Designing a minibinder against a baseplate hub subunit

A phenylalanine stands out from one helix of the baseplate hub subunit, offering its aromatic ring to any protein that settles there. It belongs to a largely helical site, mixing greasy and polar side chains, that was the target for a 68-residue minibinder. All structures here are models, and every effect on binding is a computed estimate that no experiment has checked.

Target sequence: MSNKLHQYYRTFKSYIRLPSGNSFYPSNVVEYTDSGELGVYAMTGKDEVLIKNPDALVNGEGLKEVIKSCVPGIKDVNKLLINDIHMICVAIKAASYGNTIDISSTCPHCNHKNLYGIDLLNVINTSTYLEDQYVVNLDNGLSIFIRPYDFSDNMTVAKTALEQAKFIRIMQSDMYSDEEKLSAFSNTINELSSLNFELIAKTIVRIVDETNGIDIVNNTAQTLADIKEFIANIDRADVNKIDSLLKEINQVGVNGDFDAVCDNCNKSFVVPVDFNPVSFFRES

Starting binder: QSEEDKKKVKYYFNKLINNWLSSTTLERITLILKIIAHLPLSKKLKKRKIKELAKIYPEFAHYIEKHI

The two are predicted to dock like this:
């Protein structure tokens, strides 16, 4: 029997469709409504405290709690694609503070500093959708099937950042010799380079060369290790193809360019806006 | 070391981490080079670290070594 006070609970402020569509996730990750949409609440006072904590925003723990609070259809934030998280963050901000945000941008023609209103409802309504499949064809004959980054990839970056925070303390202290500073930096560079190849390898879901009978599905620790080694040893041109596709994928959803007109010179220019949660919530 | 250099090291490191998933390998290398530029180390030691970075990313070595 339900709580008698349930009639006083929050009501949904809006409904959204994710860039990944309405059937990408299993029910233990996202529980879609019958329409395939997700209901969005405004942030509570507790949620606002969490999002204002810079450390909690950077390490992702505060963001996970706010997403679960505001979008109850989300059951496992760690499995969400980054593109979906950006859409969710725009929707939460719109539900909490209204559909308009102000951004400051400098006109490239006359250097006048302008203040622009961005319509978040329009951003949501003009958002793009992810493709079902992304493939890179390498010069060596391999086809590389790639998924978008997800939130757990972001958490891996955050964990590595915490482990390397000692580097900044060492660099900024007079207590350490040049030799100790060089050692700390070399260790940090090696760890960041390993992270670079590991995260790229995690996005590779399958590698195929039908002519030579290669078909590797990336579903074990061993296949991840093999693909990481492969990525670290291929030509720059092939790394650039993979990087370029991942960057293109990252622009899917709510990210994009917004047309503006300068208040001083009346010329049109483009304002690029990235709804990355770290910068997006801090700027409000 | 100046307070401005300390701020820039922290700024570029945080930028590298926060934008990791929206950046390319080349963009990450570029941020690392900016961090090296502001470290409290001699020019000789900075050049040595740039050469070490080029060995880790041999396919990008020409670009990296331009910063020596």

That phenylalanine is the target's Phe185. In the starting model it met Ile36, Leu39 and Lys49 of the binder, which had three helices joined by loops. A script chose the mutations, all in the binder, and each variant was built on and compared with the current lead, the best design up to that point.

1. I17F, in the binder's first helix, was predicted to strengthen binding. Isoleucine had rested against the target's Val157 and Ala161. Phenylalanine kept both and also reached Thr160, Gln164 and Leu192. The larger ring probably filled a mostly nonpolar space between target helices that isoleucine had left partly empty. This variant became the current lead.

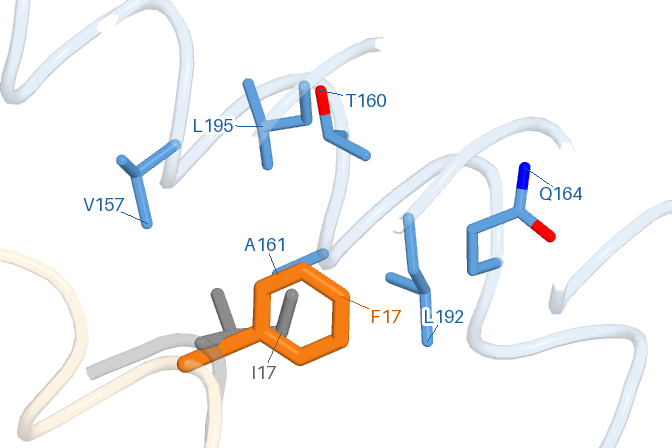
I17F beside target Val157, Thr160, Ala161, Gln164 and Leu192, with the old side chain in gray, the new one in orange and target residues in blue. These views use one predicted model apiece and draw its polar contacts as dashes; some don't hold up in repeat predictions, and the text doesn't count them.

2. V9A and T25I together came out ahead in the prediction. Position 9, in the first helix, only grazed the target with either side chain. In the second helix, Thr25 had made side-chain hydrogen bonds to the target's Asn196 and Asp243. Isoleucine gave these up but lay against both residues and kept the backbone hydrogen bond to Asp243. A snug fit may matter more here than a hydroxyl, although the two mutations cannot be credited separately. Both were carried forward.

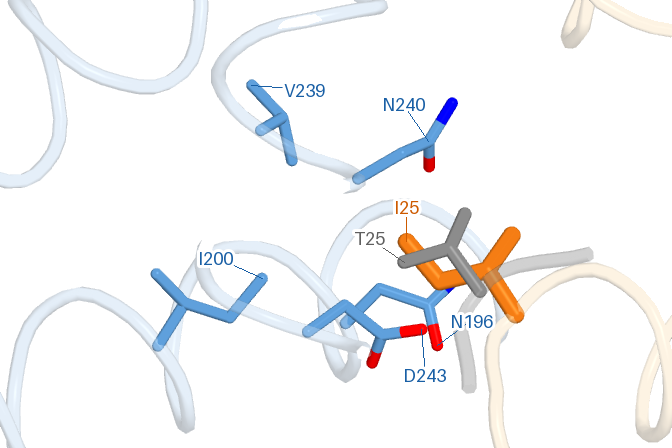
T25I with target Asn196, Ile200, Val239, Asn240 and Asp243.

3. F17Y was predicted to weaken binding sharply. The binder's new tyrosine still met the target's Val157, Thr160 and Ala161, but touched Gln164 in place of Leu192. Tyrosine differs from phenylalanine by just a hydroxyl, which is costly to bury without a hydrogen-bond partner and may have pushed the ring off its seat. Phe17 stayed.

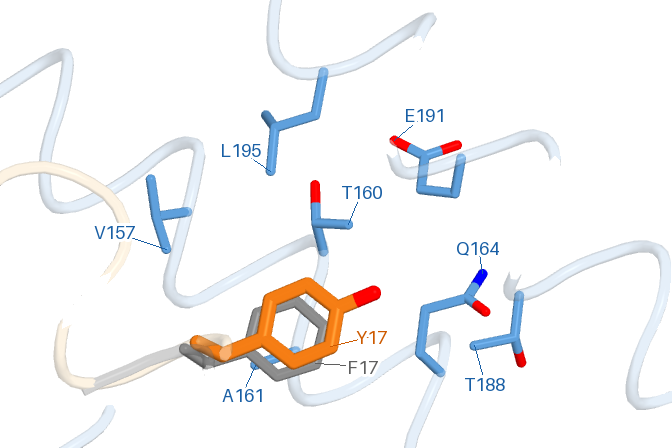
F17Y among target Val157, Thr160, Ala161, Gln164 and Leu195.

4. The pair K6Y and L21M came out behind in the prediction. In the first helix, Tyr6 added contact with the target's Ile168 but lost the backbone hydrogen bond to Gln172 seen with lysine. In the following loop, Met21 gained a backbone hydrogen bond involving the target's Asn250 while letting go of Ile82 and Val157. Branched leucine may fit that hydrophobic corner better than flexible methionine, though either mutation could have been responsible. Neither was kept.

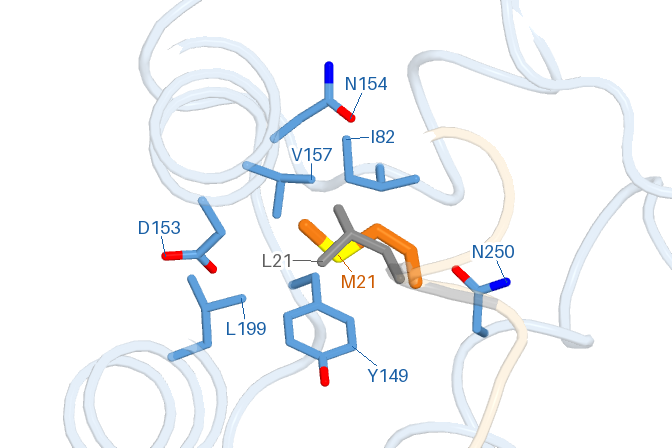
L21M with target Ile82, Tyr149, Asp153, Asn154, Val157 and Asn250.

5. With W20I and L21W, the binder fell far behind in the prediction. In the current lead, these loop neighbors covered a broad patch of the target: Trp20 lay across Val157, Leu192, Leu195, Asn196 and Leu199, while Leu21 reached toward Ile82 and Tyr149. The variant could not be placed reliably, so its contacts are unknown. Moving the bulky ring along by one position plausibly left a gap at one spot and crowded the next. Both mutations were dropped.

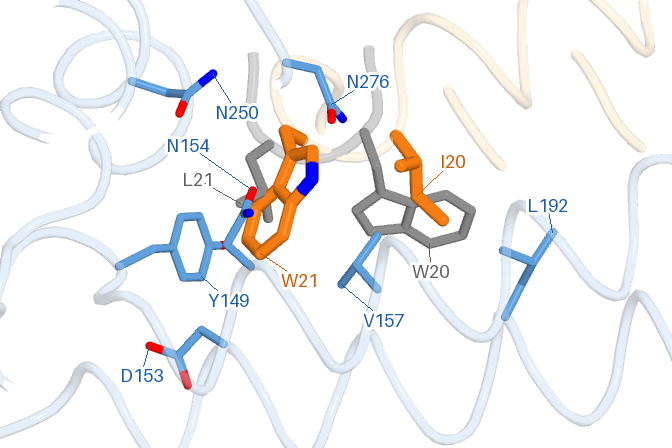
W20I and L21W near target Tyr149, Asn154, Val157 and Leu192.

6. Y57F, in the loop after the third helix, was predicted to weaken binding. The ring still leaned on the target's Ser193, but without a hydroxyl it lost the hydrogen bond to Asn196. That bond is the likely explanation, and it makes a useful contrast with binder position 17, where the same hydroxyl had found no partner. Tyr57 was retained.

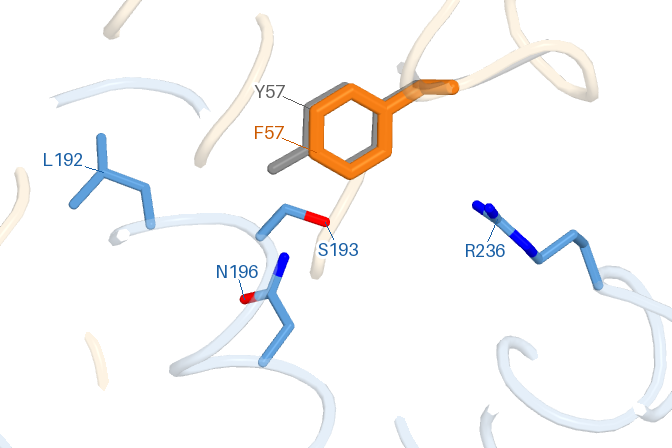
Y57F next to target Leu192, Ser193 and Asn196.

7. F17A came out far behind in the prediction. Alanine only brushed the target's Val157 and Ala161 and could not reach Thr160 or Leu192. Removing the ring presumably left a hollow in the interface. Alongside isoleucine and tyrosine, this suggested that the position needs a side chain both large and fully nonpolar. The current lead was unchanged.

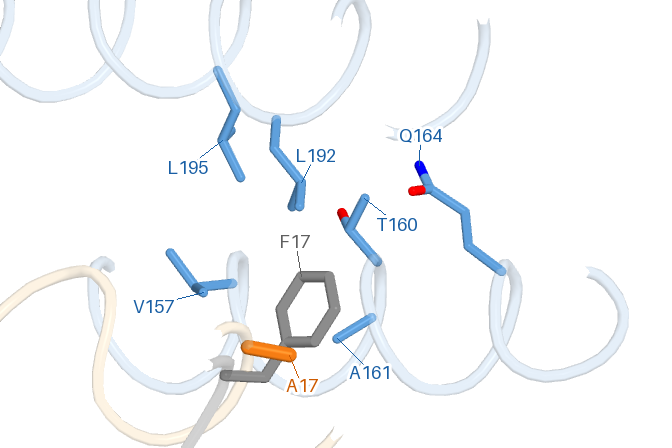
F17A with target Val157, Thr160, Ala161 and Leu192.

8. Combining Y57K and E59Q was predicted to weaken binding greatly. Lys57 remained beside the target's Ser193 but, like phenylalanine before it, made no hydrogen bond to Asn196. In the same loop, Glu59 had touched the target's Arg236 and hydrogen-bonded to Asn240, whereas glutamine lay against Phe197 instead. Losing a ring and a negative charge together may have unmoored the loop. The variant was discarded.

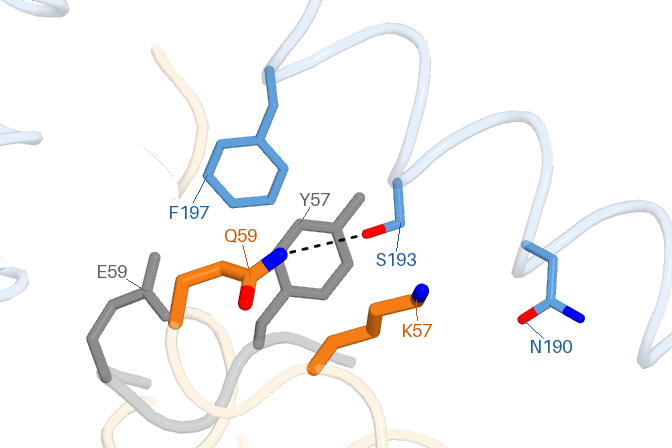
Y57K and E59Q near target Asn190, Ser193 and Phe197, with the old binder laid onto the new pose.

9. I25H left the binder far behind in the prediction. Histidine made only glancing contact with the target's Asn196, Asn240 and Asp243, and the backbone hydrogen bond to Asp243 disappeared. Nearby, the binder's Glu27 lost its salt bridge to the target's Lys247, and the binder's Arg28 came close to that like-charged lysine. The flat ring seems to have disturbed a helix end that compact threonine and isoleucine had both held in place. Ile25 remained.

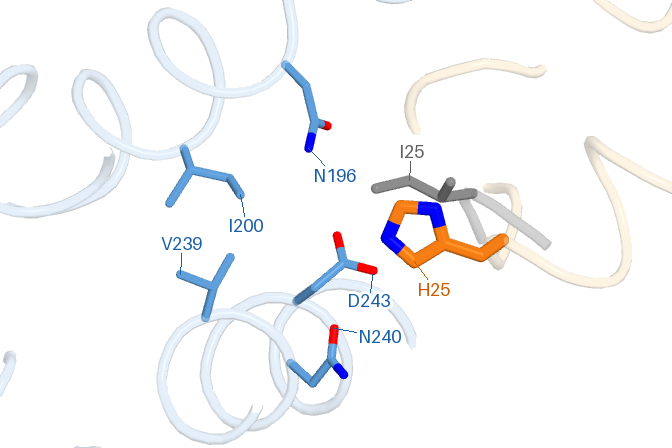
I25H facing target Asn196, Asn240 and Asp243.

10. For W20F with I25P, the prediction was much weaker binding. Phe20 reached the same target residues as tryptophan had. Pro25 still touched the target's Asp243 but lost both the backbone hydrogen bond to it and the contact with Asn196. Proline has no backbone NH to donate, which makes it the likelier culprit, although this pair alone could not establish that. Neither mutation went forward.

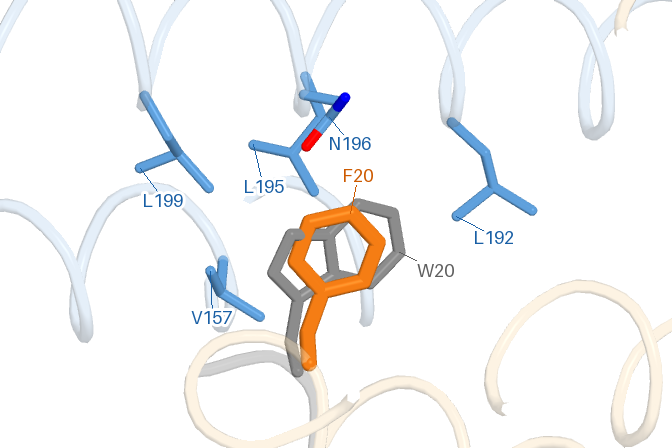
W20F against target Val157, Leu192, Leu195, Asn196 and Leu199.

11. F13Y and K49R left predicted binding about the same. In the first helix, Tyr13 stayed against the target's Ala165, Phe167 and Ile168 and added hydrogen bonds to the backbone around Ala161 and Gln164. In the third helix, Arg49 still touched the target's Leu182 and Phe185 but lost lysine's hydrogen bonds to Ser186 and the Leu182 backbone. The effects may have canceled, or both may have been small. The current lead held its place.

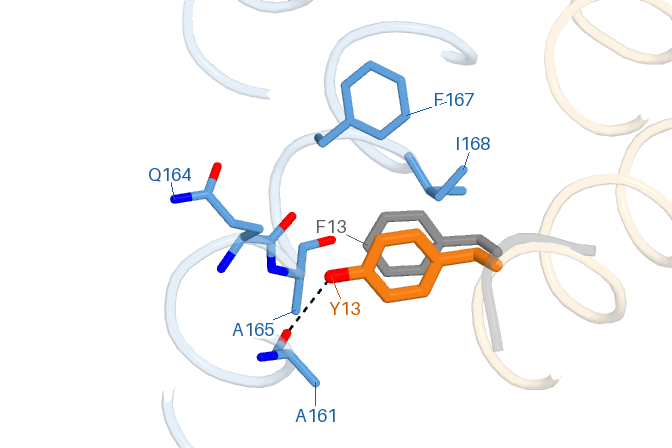
F13Y with target Ala161, Gln164, Ala165, Phe167 and Ile168.

12. I35E plus E59K was predicted to weaken binding severely. The modeling gave no trustworthy arrangement for this complex, so only the old contacts offer clues. Ile35, in the second helix, had sat at the fringe of the target's Phe167 and Ile168, an unwelcoming place for a charge. Glu59 had been next to the target's Arg236, which could repel a lysine. Both mutations were set aside.

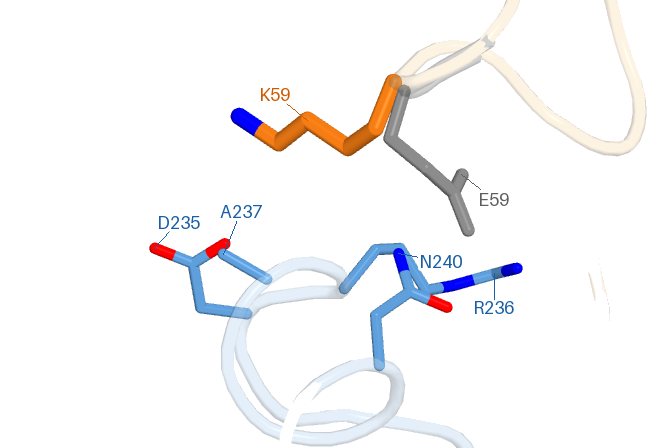
E59K near target Asp235, Arg236 and Asn240, with the variant laid onto the earlier design's pose.

13. S23T together with K49N was predicted to strengthen binding. Loop position 23 only skimmed the target's Asp243 and Lys247, before and after. The shorter Asn49 kept contact with the target's Phe185 but gave up Leu182 and lysine's hydrogen bonds. Elsewhere, the binder's Ile32 gained contact with Phe185, and its Leu45 with the target's Lys181. The helices may have settled more closely, but the contacts do not clearly explain the gain or assign it to either mutation. This variant became the current lead.

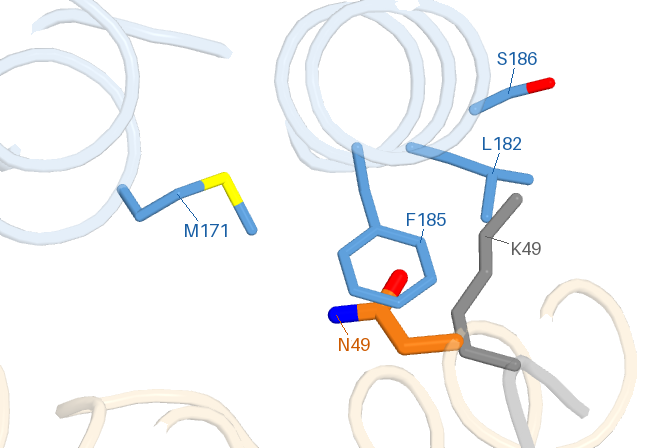
K49N beside target Met171, Leu182, Phe185 and Ser186.

14. E59I came out behind in the prediction. In the current lead, Glu59 formed a salt bridge with the target's Arg236. Isoleucine could lie against the arginine but could not pair with its charge. Since the variants with glutamine and lysine here had also lost ground, albeit with other mutations present, an acidic side chain appeared to suit this spot. Glu59 was kept.

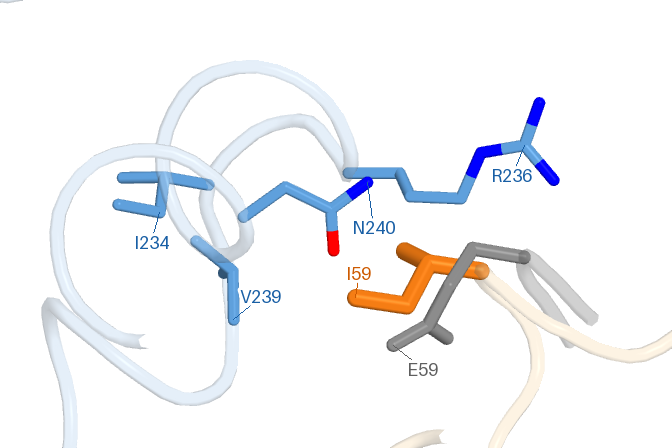
E59I with target Ile234, Arg236, Val239 and Asn240.

15. W20F and S22M made no appreciable difference to predicted binding. Phe20 held on to the target's Val157, Leu195 and Leu199 but lost Leu192 and Asn196. In the same loop, Met22 traded serine's hydrogen bond to the target's Asp274 for contacts with His86, Asn250 and Asn255 and a backbone hydrogen bond involving Lys247. These may have offset the smaller ring, or phenylalanine may simply be adequate at position 20. The pair was not adopted.

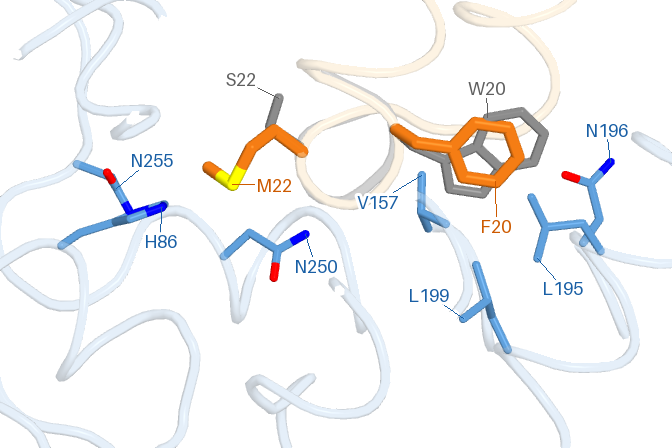
W20F and S22M with target His86, Val157, Leu195, Leu199, Asn250 and Asn255.

The best design overall was variant 13, carrying V9A, I17F, S23T, T25I and K49N. It came out far ahead of the starting binder in the prediction, and its interface was modeled with confidence.

Final binder: QSEEDKKKAKYYFNKLFNNWLSTTILERITLILKIIAHLPLSKKLKKRNIKELAKIYPEFAHYIEKHI

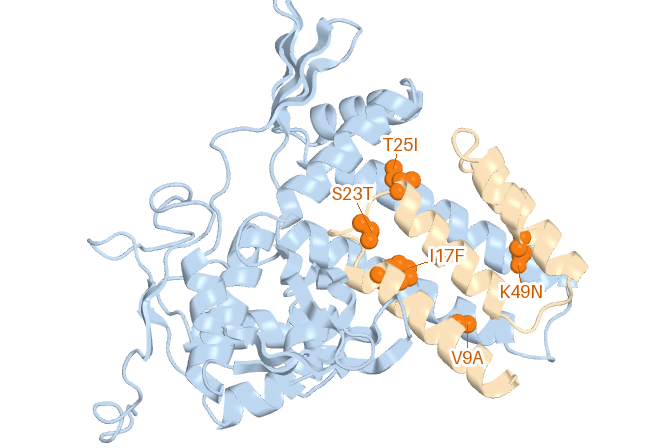
The whole final complex, with the target in pale blue, the binder in pale orange and side chains that differ from the start as orange spheres.

For this target, the predictions favor a hydrophobic center built on a large nonpolar ring at binder position 17, set between the target's Val157, Ala161 and Leu192. They also favor aromatic residues at binder positions 13 and 20 and leucine at 21, though these were varied only in pairs. In the final model, the target's Phe185 was surrounded by the binder's Ile32, Ile36, Asn49 and Glu52, with no apparent need for a long basic side chain at 49.

Around that center, the predictions favor a compact, branched residue at binder position 25 with its backbone free to bond to the target's Asp243, a tyrosine at 57 to reach the target's Asn196, and an acidic residue at 59 facing the target's Arg236. They argue against shrinking the side chain at 17 or adding a hydroxyl to it, moving the tryptophan from 20 to 21, placing histidine or probably proline at 25, and removing the hydroxyl at 57 or the negative charge at 59.